# Side-chain substitutions in a minibinder against the molybdopterin synthase sulfur carrier subunit

The target is the molybdopterin synthase sulfur carrier subunit from Celerinatantimonas.

Target sequence: MITIRLFARLREQIGQPLLQWELSEPMTIRALLDALITDDFRWQTLTETEVLCAVNHQQVTFEQVLKSGDEVAFFPPVTGG

Starting binder sequence: RRVEEVYRRPGMSPTEKAVYVALYAESEEELLALLELLAREASEEEREDAEWGVRFARNYGKRRFRSQ

This is the structural model for those sequences.
Amino acid sequence: MITIRLFARLREQIGQPLLQWELSEPMTIRALLDALITDDFRWQTLTETEVLCAVNHQQVTFEQVLKSGDEVAFFPPVTGG
Amino acid sequence: RRVEEVYRRPGMSPTEKAVYVALYAESEEELLALLELLAREASEEEREDAEWGVRFARNYGKRRFRSQ
């Protein structure tokens, strides 16, 4: 079981700020996103815009392998002026 | 400064502000000062998100300013 946390516009696009996901085997964040899209097409929006991710408050790439108990967060980058 | 401009933009969440500060602060001291400001200005409704963002940005800053 992992916690998936969403911030900013991603919260609005998916419709919830936080959800739990069963993780029966280790998988990358990229594989997780594919599974989420299969479960609910709205998750595809995360592939259509630039999105950053973190595990346990530490920025990682989408190749990071998740394990039970992890918190993965998705958030958009901020463009300065 | 540019961080102040982003901080003042409407519609930015505390987490987005924290991410921006983590990326663009020029020193760890500047980063921590700006995160303190962010935490002070977050509303009660935004407090959890602000705390998450501060933790993220502090971790990011330790790596950024200690790499090489």

All structures and binding outcomes described here are predicted by computation, and none is measured.

1. The first design changes binder Leu23 to His in helix 2, where the leucine has no consistent partner on the target. Predicted affinity rises sharply. His23 forms a hydrogen bond with target Gln59, while binder Val19 gains contact with target Val78, and binder Tyr24 with target Thr79. The new bond probably helps seat the helix. This design becomes the template, the best so far, on which further substitutions are made and judged.

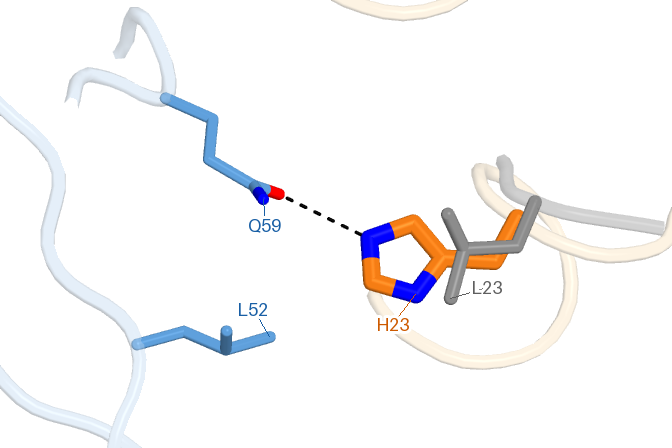
Leu23 to His beside target Leu52 and Gln59, with the old side chain in gray, the new one in orange and target residues in blue. These views use one predicted model apiece and draw its polar contacts as dashes; only those that persist from model to model count as bonds in the text.

2. In helix 4, binder Phe56 to Gln replaces a ring lying against target Ala54, Gln59 and Phe75. The substitution is predicted to destabilize the complex severely. No reliable bound arrangement emerges, suggesting that a flexible amide cannot reproduce the ring's fit on this largely nonpolar patch.

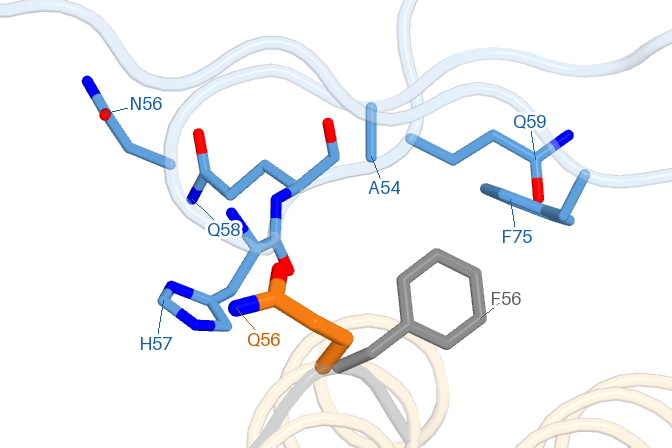
Phe56 to Gln, overlaid on the template's pose, with target Ala54, Gln59 and Phe75.

3. Binder Val19 to Ile enlarges a helix 2 side chain that touches target Phe75 and Val78. Predicted affinity is lower. Isoleucine keeps both partners, but binder Tyr20 loses contact with target Gly80, so the extra carbon may shift the neighboring packing.

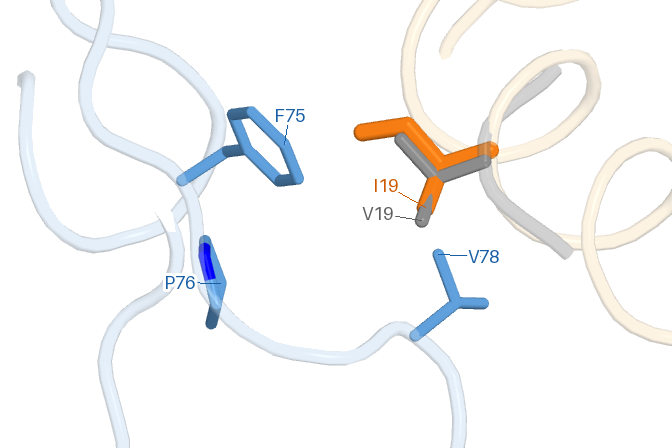
Val19 to Ile near target Phe75, Pro76 and Val78.

4. Binder Trp52 to His alters a helix 4 residue that contacts target Arg5, Phe7, Ala54, Ala73 and Phe75 and hydrogen-bonds to target His57 and Glu71. The design is predicted to bind far worse. Its placement becomes uncertain, probably because the smaller ring cannot cover the same surface while also reaching the polar partners.

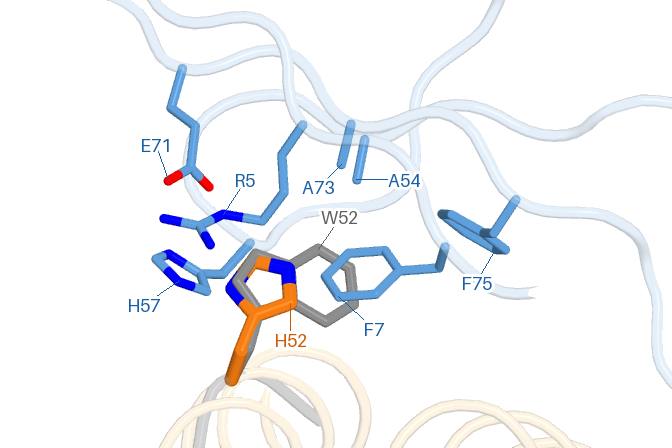
Trp52 to His, overlaid on the template's pose, among target Phe7, His57, Glu71 and Phe75.

5. Also in helix 4, binder Asp49 to Trp exchanges the salt-bridge partner of target Arg11 for an aromatic residue. Predicted affinity falls steeply. The model settles on no dependable binding mode, which could reflect the lost charge pair, the added bulk or both.

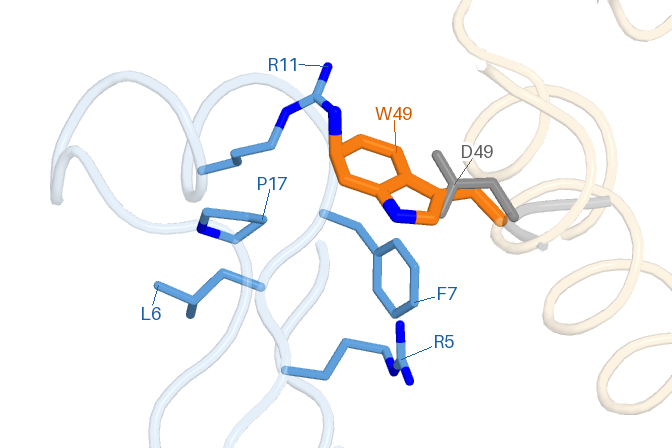
Asp49 to Trp near target Arg5, Phe7 and Arg11.

6. Binder Phe56 to Trp enlarges the ring that meets target Ala54, Gln59 and Phe75. The modelled interface deteriorates greatly, and the binder has no well-defined position. Aromatic character alone appears insufficient, and the indole may be too large for the site.

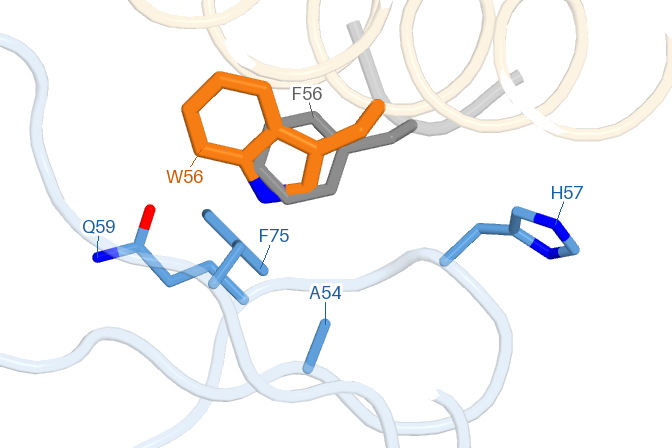
Phe56 to Trp with target Ala54, His57, Gln59 and Phe75.

7. Binder Arg55 to Leu places a nonpolar side chain where helix 4 rests against target His57. Predicted affinity is much lower. Leucine still touches that histidine, but binder Val6 loses target Gly80, and binder Tyr20 loses target Thr79 and Gly80. These losses suggest a shift in the binder's seating, though the local contact does not explain it.

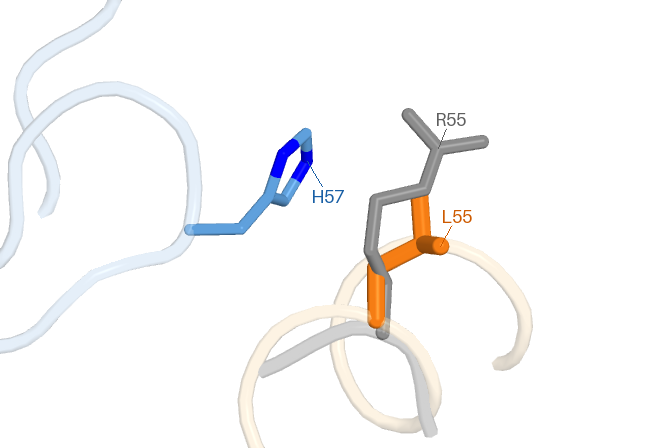
Arg55 to Leu beside target His57.

8. In helix 2, binder Tyr20 to Phe removes the hydroxyl from a ring lying along Val78, Thr79 and Gly80 in the target's C-terminal tail. The substitution is predicted to stabilize the complex. Phenylalanine touches the same residues, so the contacts give no clear reason; perhaps the hydroxyl is costly to withdraw from water. Phe20 joins His23 in the template.

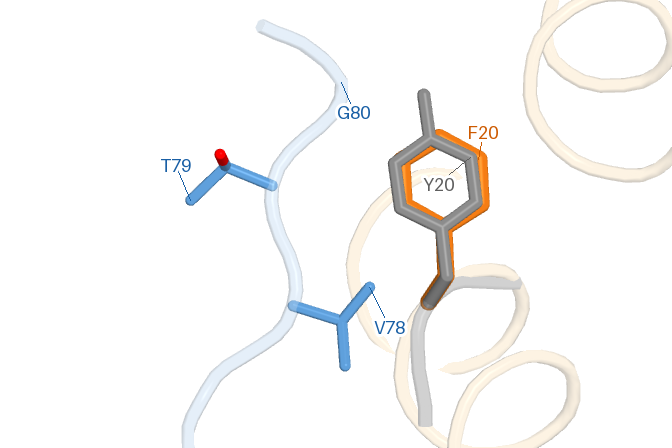
Tyr20 to Phe alongside target Val78, Thr79 and Gly80.

9. This design combines binder Val19 to Ile with His23 to Gln. In the template, the valine touches target Phe75 and Val78, and the histidine hydrogen-bonds to target Gln59. Predicted affinity falls markedly. Ile19 retains the valine's partners, whereas Gln23 lacks the hydrogen bond and only grazes target Leu52 and Val78. Ile19 is already unfavorable alone, and the missing bond plausibly adds to the cost.

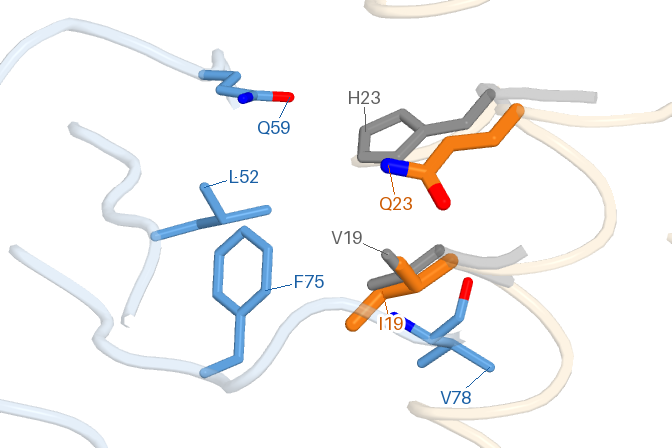
Val19 to Ile and His23 to Gln with target Leu52, Gln59, Phe75 and Val78.

10. Binder Arg1 to Gln, at the N-terminus, is paired with Lys17 to Arg in helix 2. Arg1 only brushes target Gly80, and Lys17 has no regular target partner. Predicted affinity is higher. Neither new residue holds a contact with the target, so the gain is unexplained and cannot be assigned to either one. Both enter the template.

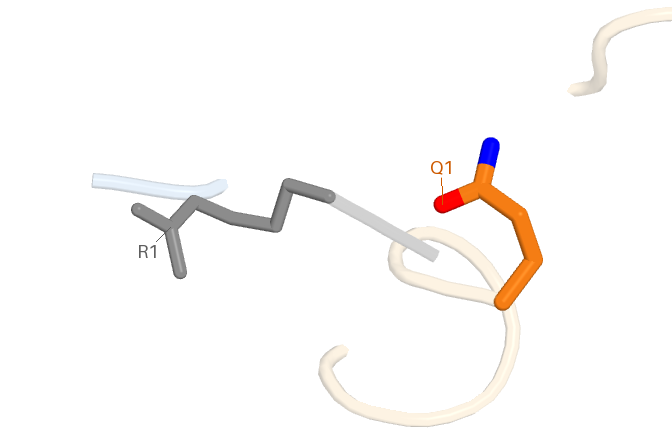
Arg1 to Gln, with the old binder overlaid on the new pose and no target residue near enough to draw.

11. Binder Glu16 to Asp accompanies Trp52 to Tyr. Glu16, in helix 2, touches target Ala8 and Val78, while Trp52 covers the patch around target Phe7 and Phe75 and bonds to target His57 and Glu71. The pair is predicted to destabilize the complex greatly. No trustworthy docking geometry remains. Both replacements are smaller and may fall short of their partners, but their effects cannot be separated.

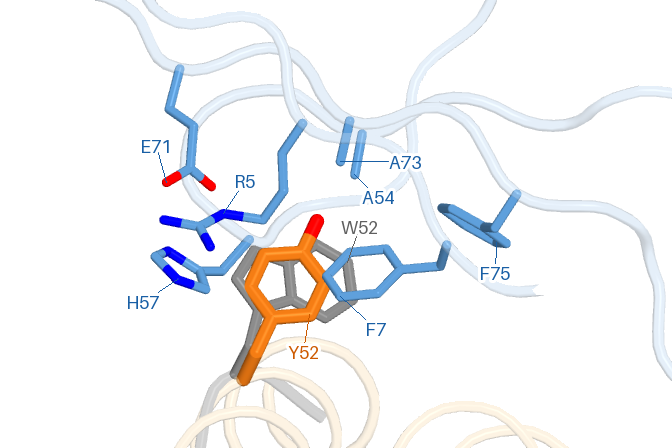
Trp52 to Tyr, overlaid on the template's pose, among target Phe7, His57, Glu71 and Phe75.

12. Binder His23 to Gln is now made alone, replacing the hydrogen-bond partner of target Gln59. The design is predicted to bind much worse. Gln23 merely skims target Leu52, Gln59 and Val78. Binder Arg9 loses its hydrogen bond to the target Gly80 backbone, and binder Tyr24 and Asn59 lose packing against target Thr79 and His57, respectively. New contacts from binder Asp49 to target Phe7 and binder Phe56 to target His57 do not compensate. Glutamine can form hydrogen bonds, but the more rigid histidine probably presents the geometry needed here.

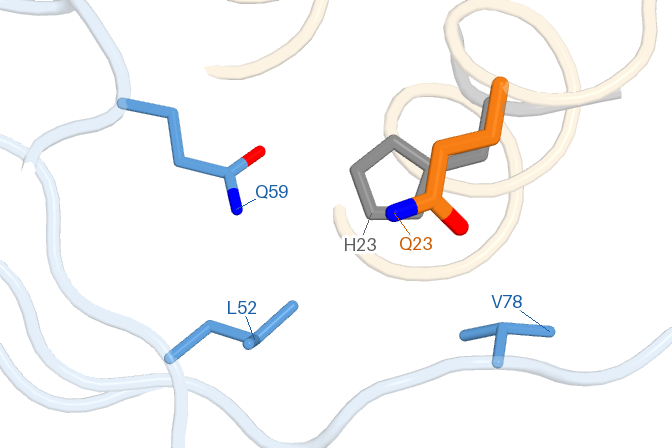
His23 to Gln near target Leu52, Gln59 and Val78.

13. Binder Glu16 to Gln is combined with Tyr60 to Arg. The glutamate lies against target Ala8 and Val78, and the tyrosine, in helix 4, against target Gln59. The modelled interface deteriorates sharply. Arg60 hydrogen-bonds to target Gln59, but Gln16 keeps only a faint contact with target Val78. Binder Arg9 loses its bond to target Gly80, and binder Phe20 loses target Thr79 and Gly80. A looser hold on the tail may outweigh the new bond, and either substitution could be responsible.

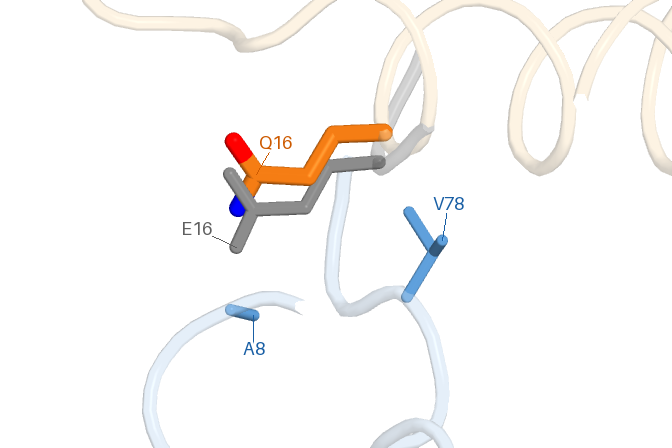
Glu16 to Gln beside target Ala8 and Val78.

14. Binder Asp49 to Arg reverses the charge that pairs with target Arg11. Predicted affinity is far lower. Arg49 touches target Phe7 and Arg11, bringing positive charges close together. Repulsion probably contributes, and the tryptophan result at this position also fits a need for the salt bridge.

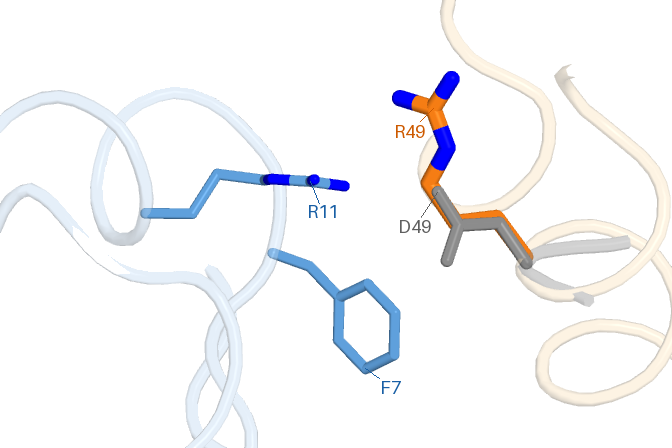
Asp49 to Arg with target Phe7 and Arg11.

15. Binder Phe56 to Leu offers an aliphatic side chain to the ring's partners, target Ala54, Gln59 and Phe75. Predicted affinity falls by a wide margin. The binder cannot be placed with any certainty, which suggests that hydrophobicity is insufficient without the ring's flat shape and reach.

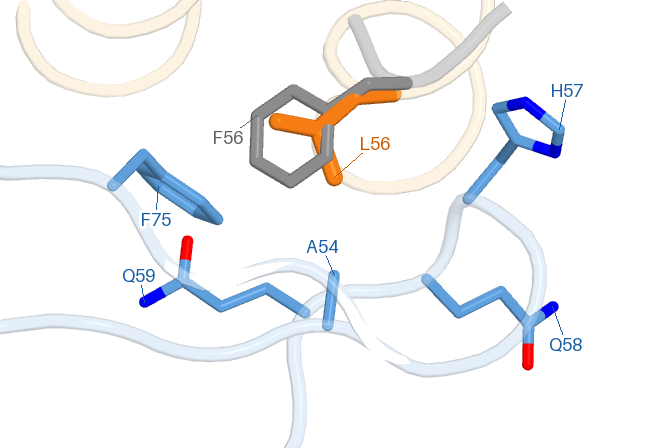
Phe56 to Leu near target Ala54, Gln59 and Phe75.

16. In a binder loop, Arg9 to Leu replaces a residue that hydrogen-bonds to the backbone of target Gly80. The design is predicted to bind worse. Leu9 finds no lasting partner, and binder Asn59 loses its packing against target His57. A leucine side chain cannot donate a hydrogen bond, so a tether to the tail is probably released.

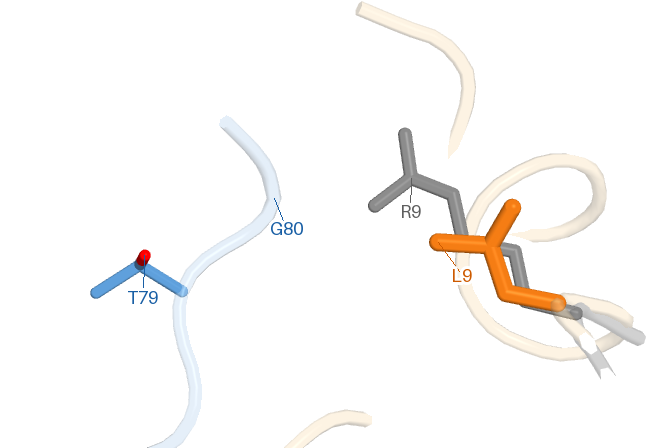
Arg9 to Leu with target Thr79 and Gly80.

17. Binder Phe56 to Gly removes the side chain that sits against target Ala54, Gln59 and Phe75. The substitution is predicted to destabilize the complex strongly. No credible bound structure results, presumably because glycine leaves the patch uncovered and may also loosen helix 4.

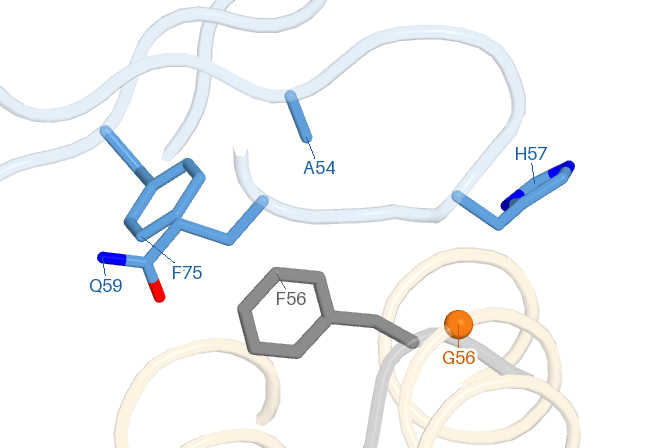
Phe56 to Gly with target Ala54, His57, Gln59 and Phe75.

The best design overall is design 10, which carries Arg1 to Gln, Lys17 to Arg, Tyr20 to Phe and Leu23 to His. It is predicted to bind far better than the starting binder, and its interface is modelled with confidence.

Final binder sequence: QRVEEVYRRPGMSPTERAVFVAHYAESEEELLALLELLAREASEEEREDAEWGVRFARNYGKRRFRSQ

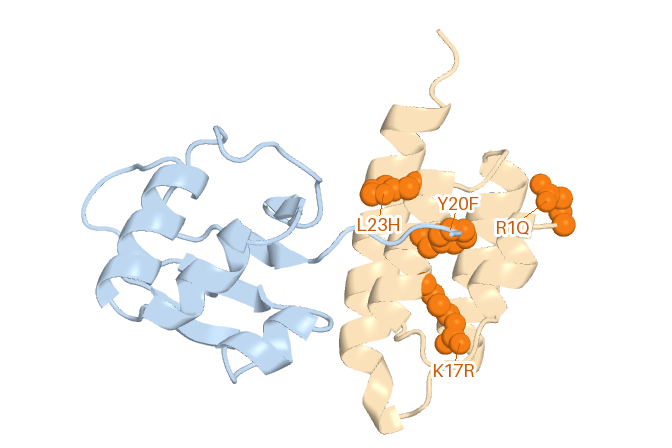
The final complex, with the target in pale blue, the binder in pale orange and side chains that differ from the start as orange spheres.

Against this target, the predictions favor a binder that covers the strand surface with helix 4 and holds the C-terminal tail with helix 2. On binder helix 4, they favor tryptophan at 52 for broad packing with hydrogen bonds, phenylalanine at 56 against target Ala54 and Phe75, aspartate at 49 opposite target Arg11, and arginine over leucine at 55. On helix 2, they favor histidine at 23 to bond with target Gln59, a compact valine at 19, and phenylalanine at 20 along the tail, which binder Arg9 also secures. Binder Glu16 and Tyr60 are reasonable to keep, although they are varied only in paired substitutions.

The predictions disfavor smaller rings at binder position 52, larger, smaller or polar replacements at 56, a bulky or positive residue at 49, and added bulk at 19. Even conservative substitutions call for care, since several designs that keep their local contacts lose others at the target's tail and fall in predicted affinity.